# Minibinder variants against YukD

The target was YukD from Bacillaceae.

Target sequence: MATQSHINVTVDFSLCQDGAYDVRIPIGQPVKQLIGNIIDALKLDVRKEELFAMQVPLKQLILADDDRIAAFPITNGDVLVVLPSTSARTNVS

Starting binder sequence: SREEKIERIVEAIERATEKVKEEIPEYKNVDDFQFLFNDDPENVVKIFIGKGLSDEARLDILRRLARLLEEEEGLRAELNEEDLFVRVYIN

The predicted pose of the binder on its target:
Amino acid sequence: MATQSHINVTVDFSLCQDGAYDVRIPIGQPVKQLIGNIIDALKLDVRKEELFAMQVPLKQLILADDDRIAAFPITNGDVLVVLPSTSARTNVS
Amino acid sequence: SREEKIERIVEAIERATEKVKEEIPEYKNVDDFQFLFNDDPENVVKIFIGKGLSDEARLDILRRLARLLEEEEGLRAELNEEDLFVRVYIN
């Protein structure tokens, strides 16, 4: 029986003026931590101090920086779009 | 196939990760191991450890991980000390 502690997804930074990356990531960590680690690993020119969110457009999901993938119906092959802080606002500030 | 090779590498990484957790009891609860797949011409899998540990602790874990992957799994694994990840070649 497969243990699902990680998923294979595409993380798309096009809204942060970068590319899309195929990753296998843990599902039990906050999204902000995942995004920060990917930015560091790929040396992306994206500021880590901003609030981040991920959007799964085909499923109409938005994960805020404290959310965890495990709490949402996200599956292998999904595309997670990284939203910069200006686009990640939940109608606050 | 490439997919099959990646699955075997992931399984090897999971085995090695569990062994590192057993070797370093203070890191038992490191549940933030991360994997990145790189589909560009380099054809590698990158292994990162998430935030919450010092750079020194992450380097220690990654060094042990690279050793285990190479010695016990027969994989080409290279530590990048500057950016704190292990690179595993798919081929």
């Amino acid at each position: 029986m497969a243990t699902q502690s990680h998923i294979n997804v595409t993380v798309d930074f096009s809204l942060c003026q970068d590319g899309a990356y195929d990753v296998r990531i843990p599902i039990g960590q906050p999204v902000k931590q995942l995004i920060g680690n990917i930015i560091d690993a790929l040396k992306l020119d994206v500021r880590k101090e901003e609030l981040f969110a991920m959007q799964v457009p085909l499923k109409q999901l938005i994960l805020a920086d404290d959310d965890r993938i495990a709490a949402f119906p996200i599956t292998n092959g999904d595309v997670l779009v990284v939203l910069p802080s200006t686009s990640a606002r939940t109608n606050v500030s | 196939s490439r997919e099959e090779k990646i699955e075997r590498i992931v399984e090897a990484i999971e085995r090695a990760t569990e062994k590192v957790k057993e070797e370093i009891p203070e890191y038992k609860n490191v549940d933030d191991f991360q994997f990145l797949f790189n589909d560009d011409p380099e054809n590698v899998v990158k292994i990162f450890i998430g935030k919450g540990l010092s750079d020194e602790a992450r380097l220690d874990i990654l060094r042990r991980l690279a050793r285990l992957l190479e010695e016990e799994e027969g994989l080409r694994a290279e530590l990048n000390e500057e950016d704190l990840f292990v690179r595993v070649y798919i081929n």

All structures and effects described here came from computational prediction, and none was measured.

## The binder's first strand and its flanks

Step 1, Leu36→Ser, gave a poorer predicted binder than the starting design. Leu36, on the binder's first strand, had rested against target Val23, and with serine the binder could not be placed reliably. A small polar side chain probably could not replace that hydrophobic contact. The starting design remained the incumbent.

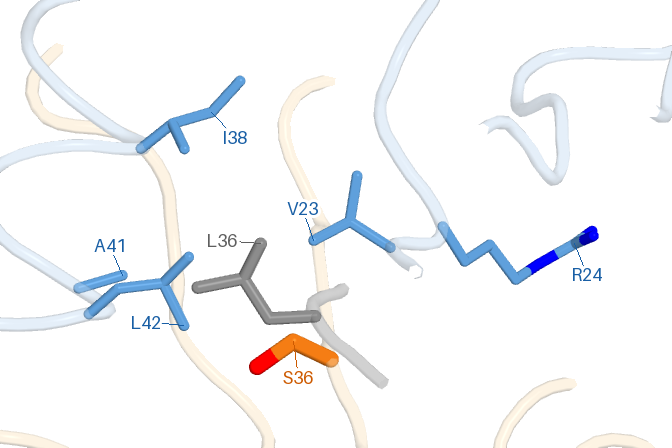
Leu36→Ser near target Val23, Ile38 and Leu42, with the old side chain in gray, the new one in orange and target residues in blue. The close-ups each come from a single predicted structure, whose polar contacts are dashed; some don't hold up in repeat predictions, and the text doesn't count them.

In step 2, Asp31→Ser + Gly52→Glu, predicted affinity rose sharply, and the variant became the incumbent. Loop residue Gly52 had made no lasting contact, whereas Glu52 reached target Gln33 and hydrogen-bonded to target Asn37. In the binder's second helix, position 31 lost its backbone hydrogen bond to target Gln29, while Asp32 settled against target Pro26. Glutamate suits amide partners, but neither edit was tried alone, so the credit belongs to the pair.

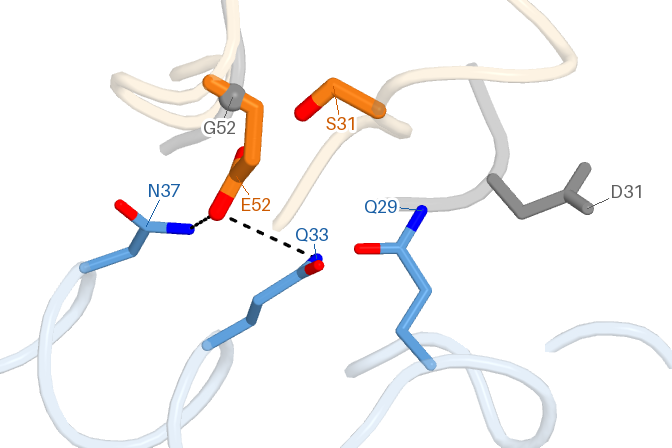
Asp31→Ser + Gly52→Glu with target Gln29, Gln33 and Asn37, the old binder overlaid on the new pose.

Leu36→Arg, in step 3, was expected to reduce affinity greatly and was dropped. Leucine had lain against target Val23 and Leu42. Arginine instead made a backbone hydrogen bond with target Asp22, in a shifted pose that gained some contacts but gave up others with target His6, Ile25 and Pro26. The hydrophobic patch apparently could not accommodate a charge.

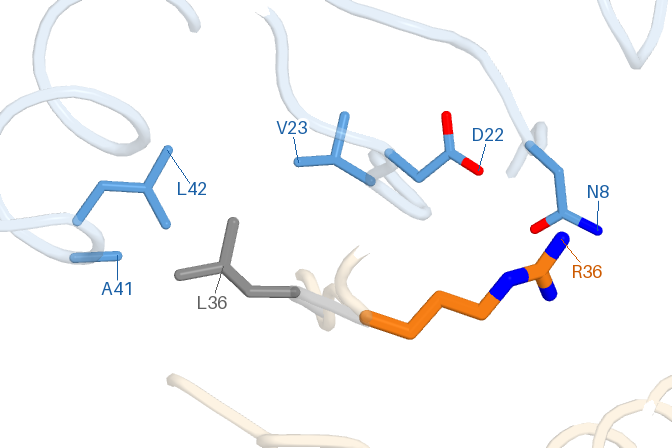
Leu36→Arg with target Asp22, Val23 and Leu42.

## The binder's strands and the loop near target Lys43

Step 4, Phe48→His, left predicted affinity about the same, and phenylalanine stayed. From the binder's second strand, Phe48 had covered Asn37, Ile38 and Ala41 on the target's helix, of which histidine kept only Ala41. The binder also moved, and new contacts, such as its Val10 against target Arg24, may have offset the losses.

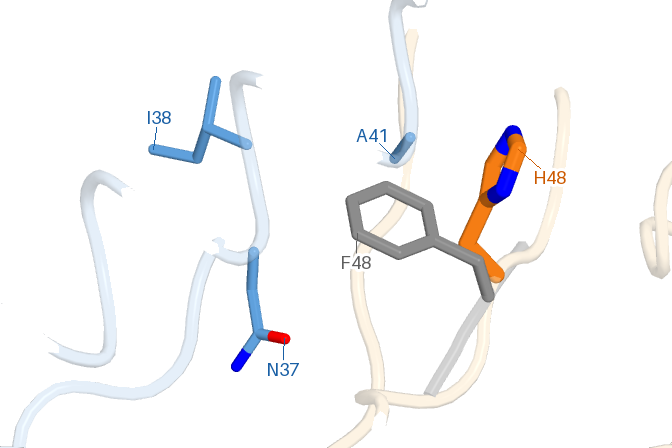
Phe48→His beside target Asn37, Ile38 and Ala41.

With Phe37→Leu in step 5, predicted affinity was higher, and the edit was carried forward. Like phenylalanine, leucine at this first-strand position paired its backbone with target Asp22 and lay along target Asp22, Val23 and Arg24. Binder Asn38 gained a contact with target Asp22, but so small a difference does not clearly explain the improvement.

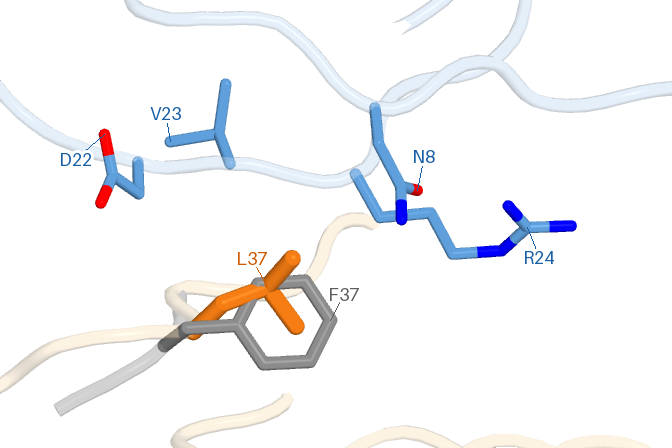
Phe37→Leu with target Asn8, Asp22, Val23 and Arg24.

Asp83→Trp, in step 6, made little difference to predicted affinity and was not kept. This loop aspartate had only grazed target Lys43, while tryptophan leaned against it. Covering a flexible lysine seemed to add little.

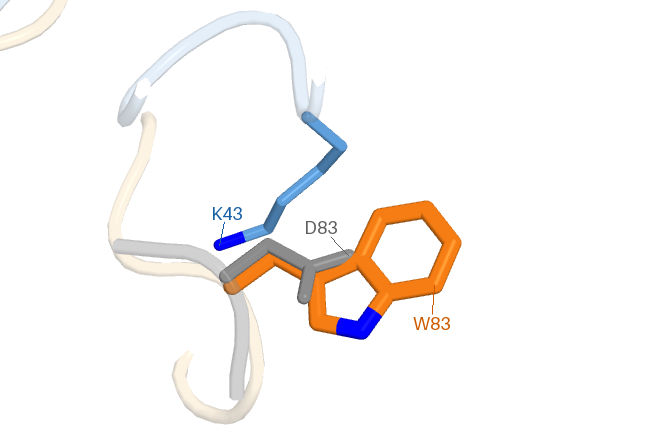
Asp83→Trp next to target Lys43.

## Along the target's strand

Step 7, Asn38→Phe, produced a better predicted binder, which became the incumbent. Asn38 had touched only target Asp22. Phe38 spread across target Asn8, Asp22, Val23 and Arg24 and took over the backbone pairing with Asp22.

The binder's first strand thus slipped by one residue. Its Leu36 now paired with target Arg24, its Leu37 faced target Tyr21 and Leu42, and its Phe35 met target Ile25 and the target's helix. The gain could have come from the ring's broad surface, the new register or both.

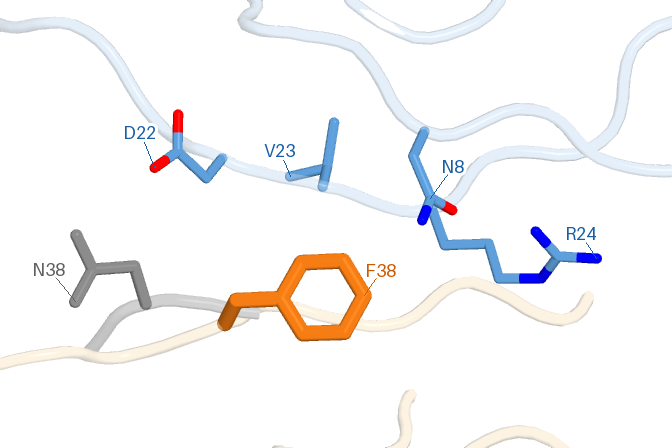
Asn38→Phe with target Asn8, Asp22, Val23 and Arg24.

After Phe35→Asn in step 8, predicted affinity fell, so the incumbent stood. The ring had nestled among target Ile25, Asn37, Ile38 and Ala41, whereas asparagine only brushed its surroundings. It was probably too small and polar for this largely hydrophobic site.

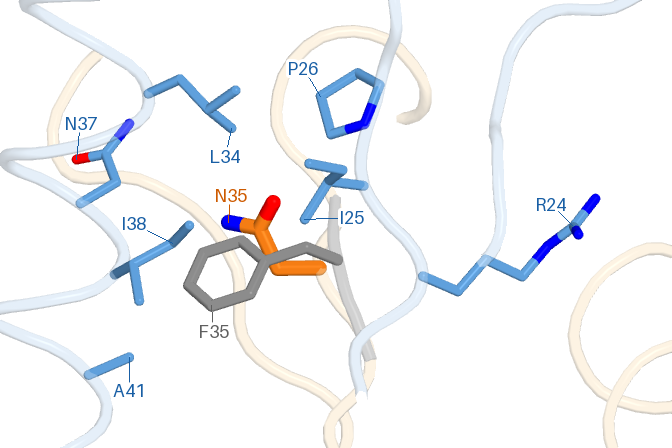
Phe35→Asn among target Ile25, Asn37, Ile38 and Ala41.

Step 9 tried Leu36→Ile, and predicted affinity held level. Both residues made the backbone hydrogen bond with target Arg24 and sat against it, suggesting that a similar aliphatic side chain served equally well. Leucine was retained.

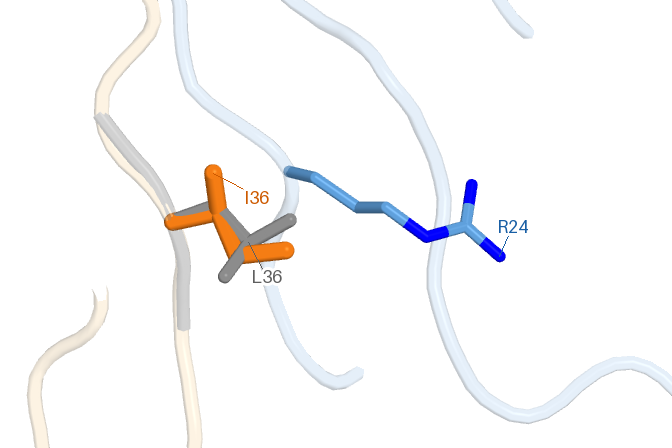
Leu36→Ile beside target Arg24.

Ser31→Glu + Leu36→Lys, in step 10, made a much poorer predicted binder and was discarded. Ser31 had formed a backbone hydrogen bond to target His6, and Leu36 had paired with target Arg24, but the variant found no dependable binding position. Repulsion between lysine and that arginine is a plausible cause, although the edit at position 31 may have contributed.

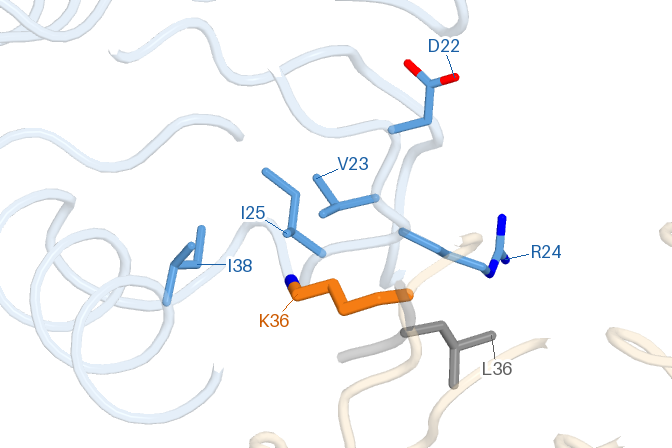
Leu36→Lys near target Val23, Arg24 and Ile25, with the variant overlaid on the earlier design's pose.

Step 11 applied Leu36→Arg to the current incumbent, and predicted affinity fell steeply. Where leucine had supported pairing with target Arg24, arginine yielded no convincing complex and was rejected. Its poor showing in both registers suggests that position 36 needed a nonpolar side chain in either arrangement.

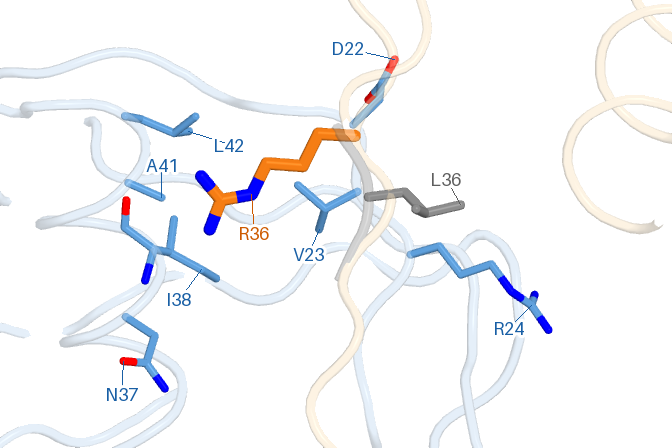
Leu36→Arg near target Val23, Arg24 and Ile38, with the variant superimposed on the earlier design's pose.

## Around the target's helix and neighbouring loop

In step 12, Phe33→Ser had no clear effect on predicted affinity and was not adopted. Either residue, in the binder's second helix, merely skimmed target Gln29, so removing the ring cost little contact.

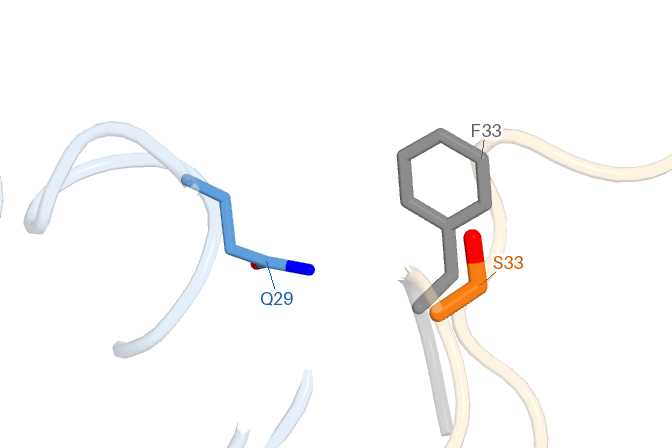
Phe33→Ser near target Gln29.

Phe48→Tyr gave a comparable predicted binder in step 13, leaving the incumbent in place. Tyrosine preserved the contacts with target Ala41 and Leu42, and its hydroxyl found no new partner. Together with the earlier histidine variant, this suggested a site tolerant of different rings.

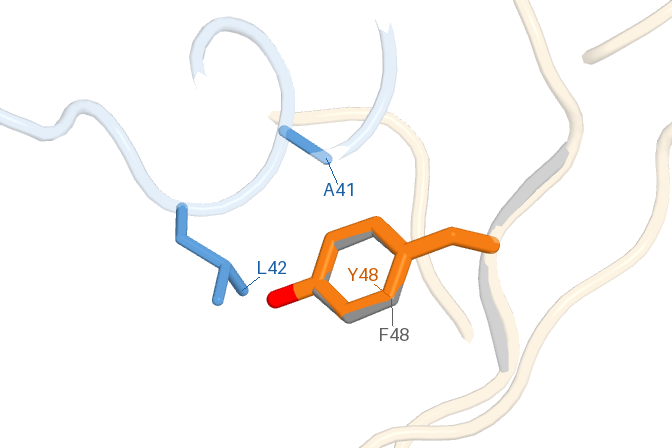
Phe48→Tyr with target Ala41 and Leu42.

For step 14, Phe35→Gly + Phe38→Thr, predicted affinity was far lower, and both phenylalanines stayed. Phe35 had bridged target Ile25 and the target's helix, while Phe38 had covered target Asn8 and Asp22 through Arg24. Without them, the binder's placement was uncertain. Lost packing is the likely reason, and glycine may also have loosened the strand, but the edits' shares could not be separated.

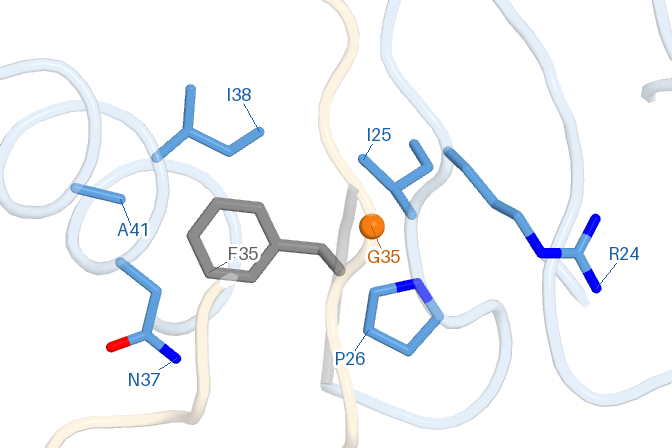
Phe35→Gly among target Ile25, Asn37, Ile38 and Ala41.

Step 15, Glu52→Asp, was expected neither to enhance nor to reduce affinity appreciably, and glutamate remained. The shorter acid kept the hydrogen bonds to target Gln29 and Asn37 but lost the one to target Gln33, which therefore appeared dispensable.

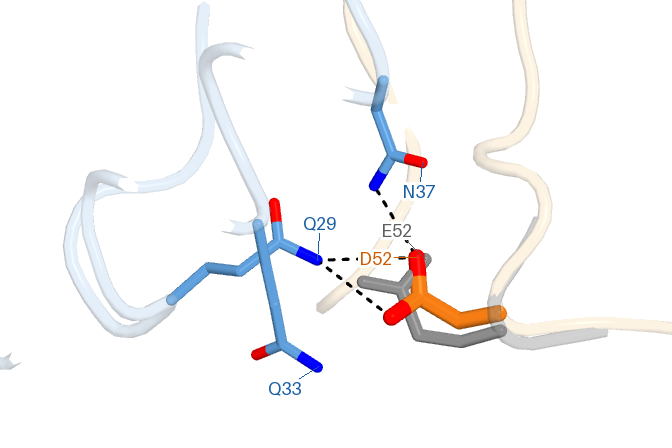
Glu52→Asp with target Gln29, Gln33 and Asn37.

## The binder's first strand and first helix

Leu37→Ile, in step 16, was expected to reduce affinity substantially and was set aside. Leucine had touched target Tyr21 and Leu42, but isoleucine reached only Leu42. Binder Phe48 also lost target Leu42, and binder Asp83 no longer rested on target Lys43. As the two isomers are similarly hydrophobic, shape probably decided it: branching closer to the backbone may have disturbed the neighbouring packing.

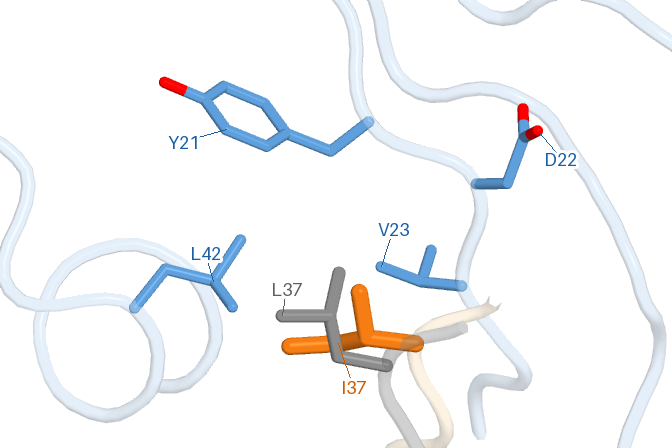
Leu37→Ile with target Tyr21, Asp22, Val23 and Leu42.

With Gln34→Tyr in step 17, predicted affinity was essentially unchanged, so the incumbent stayed. Tyrosine kept the backbone hydrogen bond to target His6 and added packing against it, while binder Glu52 drew up against target Gln33. The contacts do not show why these additions brought no benefit.

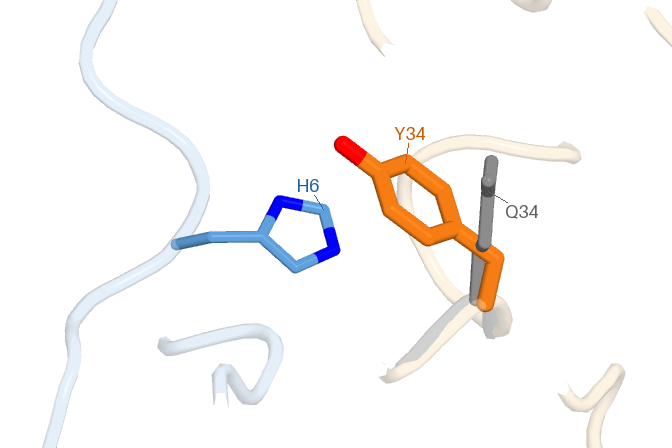
Gln34→Tyr beside target His6.

Step 18, Glu11→Asp, left predicted affinity about where it was and was not carried forward. Neither acid at this position in the binder's first helix made a persistent contact with the target.

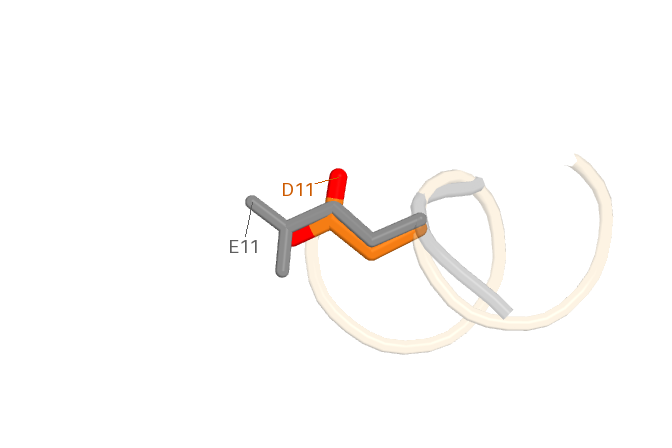
Glu11→Asp, with no target residue near enough to be drawn.

## The whole interface

The best design was the incumbent from step 7, carrying Asp31→Ser + Phe37→Leu + Asn38→Phe + Gly52→Glu. Its predicted affinity was far higher than the starting design's, and its interface was modelled with confidence.

Final binder sequence: SREEKIERIVEAIERATEKVKEEIPEYKNVSDFQFLLFDDPENVVKIFIGKELSDEARLDILRRLARLLEEEEGLRAELNEEDLFVRVYIN

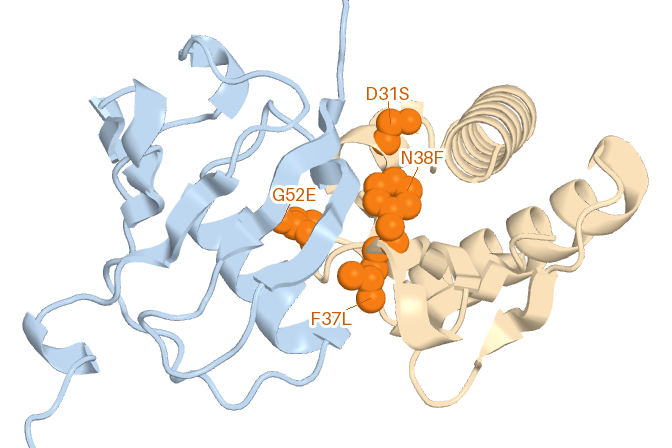
The final complex, with the target in pale blue, the binder in pale orange and side chains that differ from the start as orange spheres.

The predictions favored a binder strand that paired its backbone with target Asp22 and Arg24 and carried hydrophobic side chains at positions 35 to 38. These were Phe35 against target Ile25 and the helix, leucine or isoleucine at 36, Leu37 against target Tyr21 and Leu42, and Phe38 over the target's strands. Around that core, the best predicted binders had a ring at 48 against target Ala41, and serine at 31 together with an acid at 52 that reached target Gln29 and Asn37. Binder positions 11, 33, 34 and 83 tolerated the replacements tried.

The predictions disfavored a small polar or positively charged residue at binder position 36, loss of the ring at 35, and β-branched isoleucine at 37.